Scientist: The target is a MoaD/ThiS family protein from a Gammaproteobacteria bacterium, and the binder is a nanobody.

Target sequence: MPRVEVPPRYRVPTGGEASIEVSAKTVRGCIEAVEDKYPGFQKLVFDSKGVQKLFVSFFINGEALARDEIETPLKQDDSLEIVAAIAGG

Starting design: QVQLQESGGGLVQPGGSLRLSCAASGSTDNIFLTGWYRQAPGKQREQVATIDDRGRTHYADSVKGRFTISRDNAKNTVYLQMNSLKPEDTAVYYCNALAYIDDDDFGVSWGQGTQVTVSS

Predicted structure:
Amino acid sequence: MPRVEVPPRYRVPTGGEASIEVSAKTVRGCIEAVEDKYPGFQKLVFDSKGVQKLFVSFFINGEALARDEIETPLKQDDSLEIVAAIAGG
Amino acid sequence: QVQLQESGGGLVQPGGSLRLSCAASGSTDNIFLTGWYRQAPGKQREQVATIDDRGRTHYADSVKGRFTISRDNAKNTVYLQMNSLKPEDTAVYYCNALAYIDDDDFGVSWGQGTQVTVSS
């Protein structure tokens, strides 16, 4: 199962859990699977239109994913890291 | 901003019940997640239960079947019904709320906490 790495700022909905194994096949699917376990989580990642938020980035196995490629397939042992950048004020 | 006020804590015997309340005021229309957390002396704060803006809930394994989170939208109040209380439930209980600041950001507000003590 892919593993979702949650940044510290997004861990309130996950009860402090930093790394979550999910049954999913795409980046979007991973986020939806975390939401199924922890309601409210996806609203940190996607805006009201379901689009990746401006300061949210994804990395797959340490490699940055180009913005809006959330249908990118994930392999069984892939690591999906969510990075939340802090806006400059 | 969102302001939160907890109430309903107290001293109760093992097996007893308490109902906690978390009243929200201020910019409450933007709240998308509310939860209860607890902190016992010398321990880290832990999640107890959450409820989102659609009424979906999540519970910590340690409280499943004993605690129920609910919301009264008309009163902007979230409740935690705690049944079958055990000494290990003794802690300060905090509520929090996550609310949108804008389409890209959110804030977290915490209450001041209410003490729950379960002792024989």

Where do they meet?

Colleague: The site spans target loops around R9–G15, Y38–G40 and D47–F55, plus A87 and the helical residues E35, K37, K43 and L44. The nanobody uses all three CDR loops and its framework residues Y37 and Q47. Numbering runs sequentially along each chain, without an antibody scheme. Both the structures and the effects of edits are computed predictions, not measurements.

Scientist: Would D105Y strengthen how the binder grips the target?

Colleague: No, it weakens the predicted grip. In CDR3, D105 forms a salt bridge with target R9. Tyrosine gives up that charge pair and rests against target F55, apparently a poor exchange.

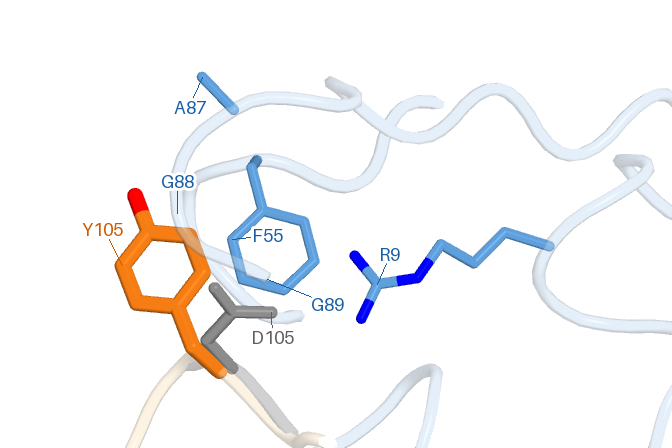
D105Y, with the old side chain in gray, the new one in orange, and target residues including R9 and F55 in blue. Here and below, any dashes link polar atoms that lie close in one sampled model; the description keeps to bonds found in a majority of the models.

Scientist: Would you keep the D52N mutant or drop it?

Colleague: Drop it; predicted binding suffers badly. D52 in CDR2 lies against target P39, near the negative E35. A neutral amide might seem to relieve repulsion, yet the mutant cannot be placed reliably on the target. The contacts don't explain this loss.

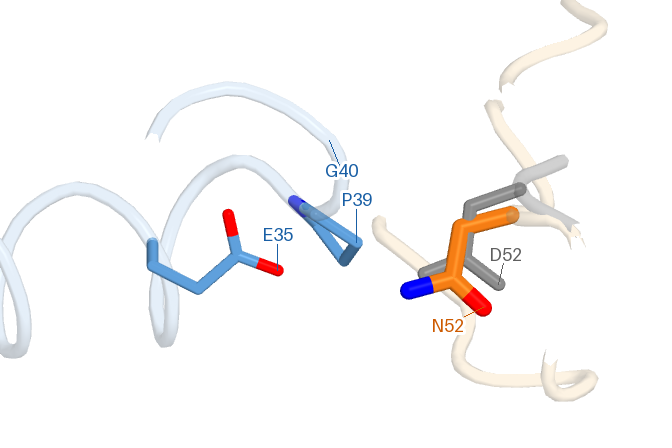
D52N beside target E35, P39 and G40.

Scientist: Assess whether F106E damages binding.

Colleague: It does; modelled binding suffers greatly. F106 in CDR3 nestles against target R9, Y10 and L44, with a hydrogen bond from its backbone to R9. Glutamate yields no dependable complex, probably because a carboxylate is costly to bury and cannot replace the ring's nonpolar surface.

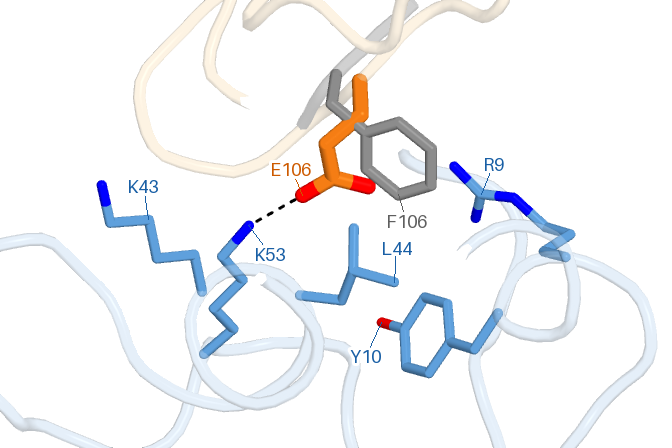
F106E among target R9, Y10 and L44.

Scientist: I'd welcome your opinion on whether D52H pushes affinity up or down.

Colleague: Far down, in the prediction. Histidine replaces the aspartate beside target P39, and the binder's placement becomes uncertain. Since asparagine also fares badly, the short carboxylate itself may matter.

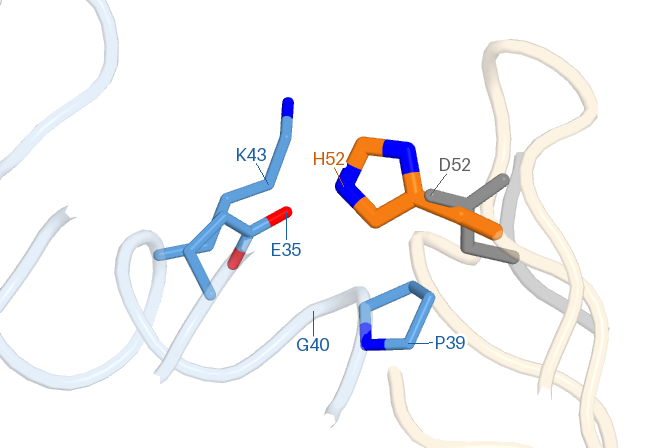
D52H with target E35, P39, G40 and K43.

Scientist: Would you expect L33F+H58F+D104F+F106Y to loosen the binder's hold?

Colleague: Yes, the predicted hold loosens sharply. L33 in CDR1 touches target P13, while H58 in CDR2 and D104 in CDR3 hydrogen-bond to the target backbone at K37 and L54, respectively. Phenylalanine side chains cannot make those bonds, and F106Y adds a hydroxyl to the ring beside target L44. No clear arrangement emerges, and no single edit can be blamed.

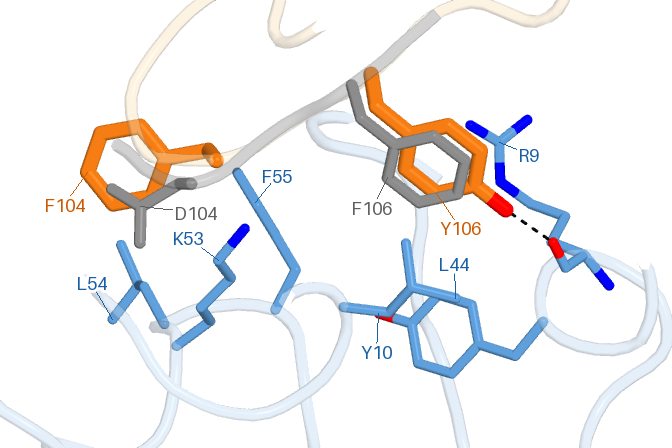
F106Y and D104F near target Y10, L44, L54 and F55.

Scientist: Would Y100L strengthen the grip?

Colleague: Yes, it strengthens predicted binding. Y100 in CDR3 leans on target K43, whereas leucine only grazes K43 and K53. Contacts alone don't explain the gain, though a smaller side chain may let the loop settle more easily. Y100L enters the working design.

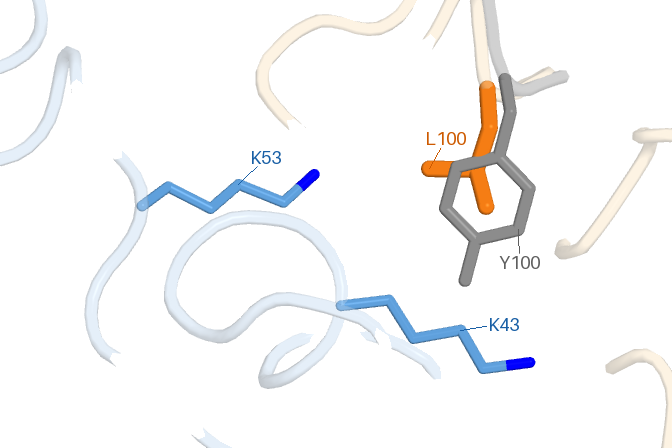
Y100L next to target K43 and K53.

Scientist: On that background, would you keep D53E or drop it?

Colleague: Either way; computed binding hardly shifts. Both acids at this CDR2 position form a salt bridge with target K43, whose flexible side chain presumably accommodates the extra length. The working design retains D53.

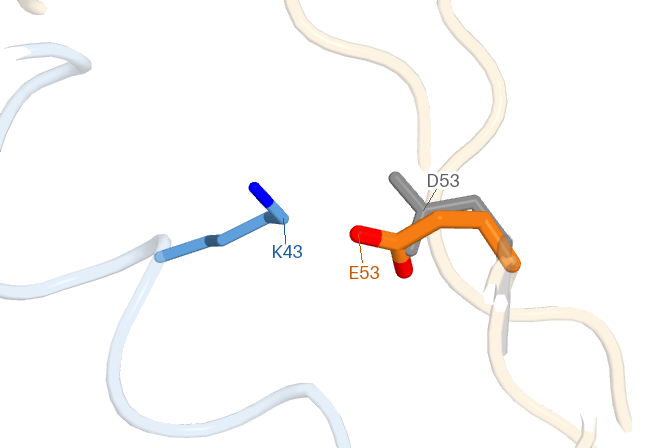
D53E with target K43.

Scientist: Assess whether N96D damages binding.

Colleague: It does; predicted binding suffers severely. N96, at the base of CDR3, just brushes target V12, and the mutant has no trustworthy fit. Aspartate is nearly the same size, so introducing charge beside a nonpolar residue is a plausible cause.

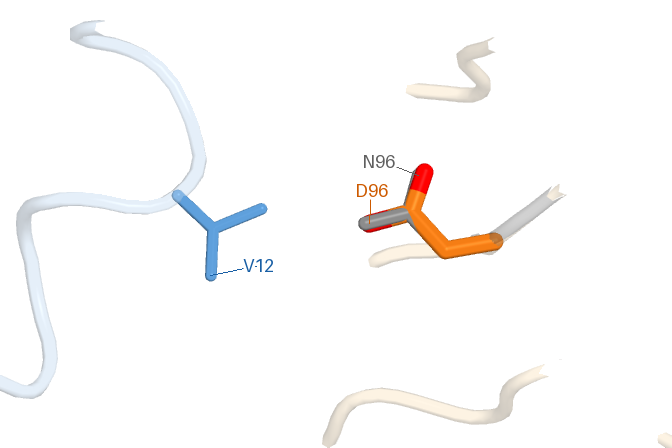
N96D laid onto the earlier design's pose, near target V12.

Scientist: Does F32L+D52E+L98T+D103L push affinity up or down?

Colleague: Predicted affinity goes steeply down. F32 in CDR1 covers target G40, K43 and L44, and D52 meets target P39. In CDR3, L98 sits against target V12 and P13, and D103 hydrogen-bonds to target S48. The edits shrink the hydrophobic side chains, lengthen an acid and remove a hydrogen-bonding group. Any could contribute, and the new contacts are uncertain.

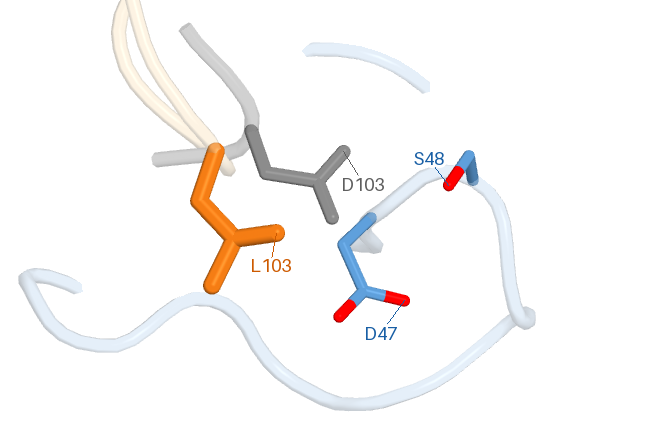
D103L laid onto the earlier design's pose, beside target D47 and S48.

Scientist: Would you expect D105M to loosen the hold?

Colleague: No, the modelled hold is essentially unchanged. Methionine loses the salt bridge to target R9 and settles against target A87. That bridge therefore seems replaceable, and tyrosine's trouble may involve its rigid bulk. The working design stays as it is.

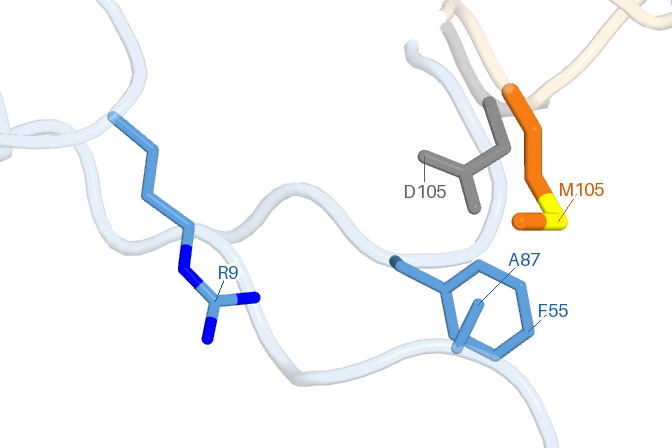
D105M with target R9, F55 and A87.

Scientist: Would L33R strengthen the grip?

Colleague: No, it greatly weakens the predicted grip. Leucine offers a nonpolar partner to the ring of target P13. With arginine no convincing complex appears, suggesting that a long, charged side chain suits this patch poorly.

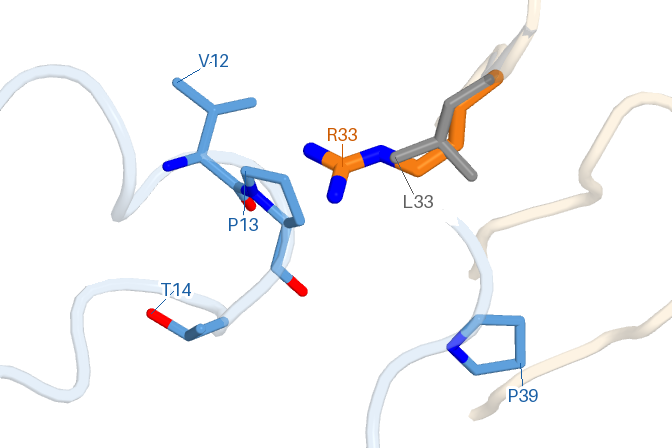
L33R laid onto the earlier design's pose, near target V12, P13, T14 and P39.

Scientist: Would you keep D53Q or drop it?

Colleague: Drop it; predicted binding suffers. The salt bridge with target K43 dwindles to a glancing contact. Glutamate is tolerated and about as long as glutamine, so the negative charge seems to be what counts.

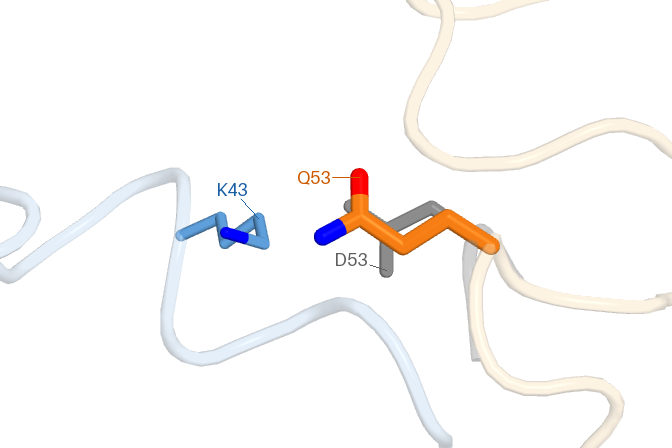
D53Q beside target K43.

Scientist: Assess whether D104Q damages binding.

Colleague: It doesn't; computed binding improves. Glutamine preserves the hydrogen bond to the backbone of target L54, and lies against K53 and L54 where aspartate touches F55. Binder D103 also gains packing against target S48. The longer, neutral side chain may fit this loop better. D104Q joins Y100L in the working design.

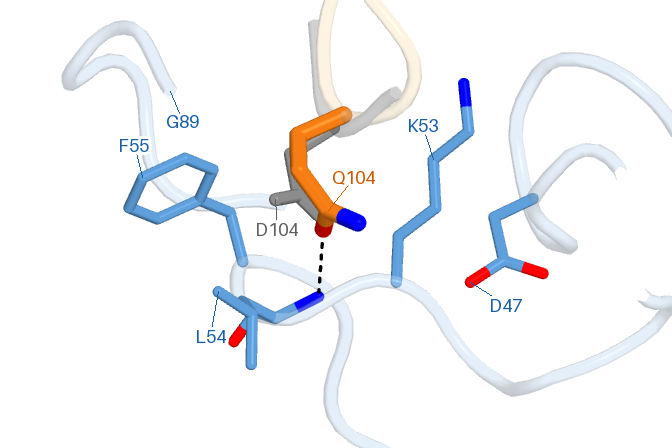
D104Q among target D47, K53, L54 and F55.

Scientist: What's your opinion on N30S+R56N+D105E+V108N: affinity up or down?

Colleague: Up, by the prediction. In CDR2, R56N gives up a salt bridge with target E35 but stays against P39. E105 maintains the pairing with target R9. Position 30 in CDR1 has no persistent contact before or after, while V108N in CDR3 adds a faint touch on target V12. These contacts don't obviously explain the gain, and no edit earns individual credit. All four enter the working design.

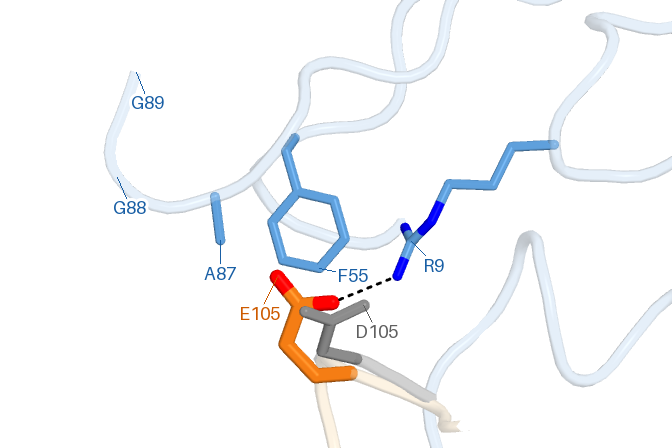
D105E with target R9, F55 and A87.

Scientist: Would L98M strengthen the grip?

Colleague: No, predicted binding stays roughly where it is. Methionine covers target V12 and P13 as leucine does, so either hydrophobic side chain seems adequate. The working design keeps L98.

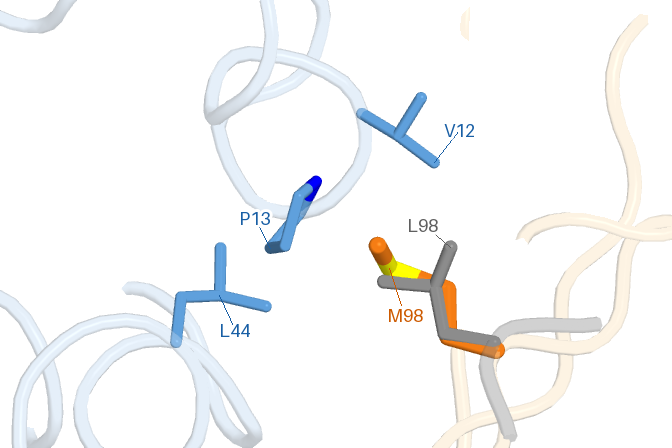
L98M near target V12, P13 and L44.

Scientist: Would you keep the F32R+N96K+L98A+D103E mutant or drop it?

Colleague: Drop it; modelled binding suffers heavily. Positive charges replace the ring against target K43 and L44 and the amide near target V12. Alanine removes most of the side chain covering target V12 and P13, and glutamate lengthens the acid bonded to target S48. The resulting geometry is unreliable, and the effects cannot be separated.

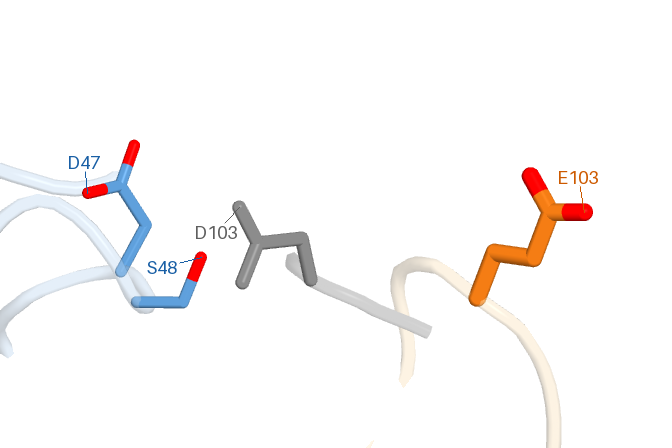
D103E laid onto the earlier design's pose, with target D47 and S48.

Scientist: Assess whether L33M+D53W+H58S+F106Y damages binding.

Colleague: It does; predicted binding falls a long way. The edits alter the partner of target P13, remove the charge facing K43, shorten the side chain reaching K37 and Y38, and add a hydroxyl near Y10 and L44. The mutant has no well-defined placement. Losing the acid is a suspect, given D53Q, but nothing isolates it here.

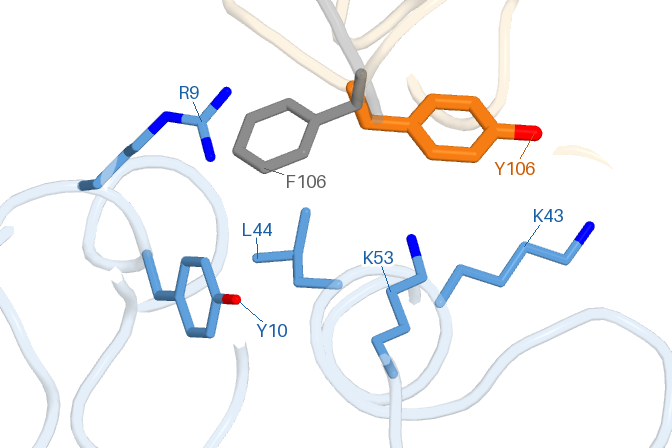
F106Y laid onto the earlier design's pose, among target R9, Y10 and L44.

Scientist: Which design comes out best overall?

Colleague: The one carrying N30S+R56N+Y100L+D104Q+D105E+V108N. It is predicted to bind far better than the start, with a confidently modelled interface.

Final design: QVQLQESGGGLVQPGGSLRLSCAASGSTDSIFLTGWYRQAPGKQREQVATIDDRGNTHYADSVKGRFTISRDNAKNTVYLQMNSLKPEDTAVYYCNALALIDDQEFGNSWGQGTQVTVSS

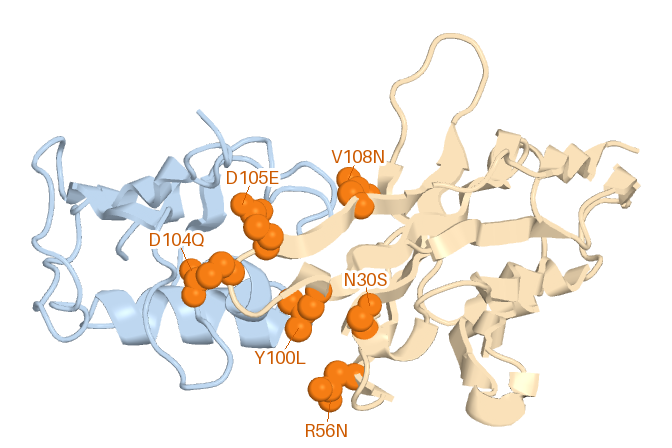
The final complex, with the target pale blue, the binder pale orange, and side chains that differ from the start as orange spheres.

Scientist: So what does this target want from a binder?

Colleague: The predictions favor a hydrophobic center: binder L33 and L98 over the target's V12–P13 patch, with methionine also acceptable at 98, and the rings of binder F32 and F106 around target L44. Binder Y37, Q47, H58 and Q104 hydrogen-bond to the target backbone, and D103 to target S48, although Y37 and Q47 are never varied.

Elsewhere on the binder, they favor aspartate at 52 despite nearby target E35, either acid at 53 for target K43, leucine over tyrosine at 100, and glutamine over aspartate at 104. Position 105 accepts an acid or methionine better than tyrosine.

They argue against arginine at 33, aspartate at 96 and glutamate at 106, all of which bring charge to nonpolar contacts. Mutants changing several central residues together also fare badly, though they leave each edit's own effect unknown.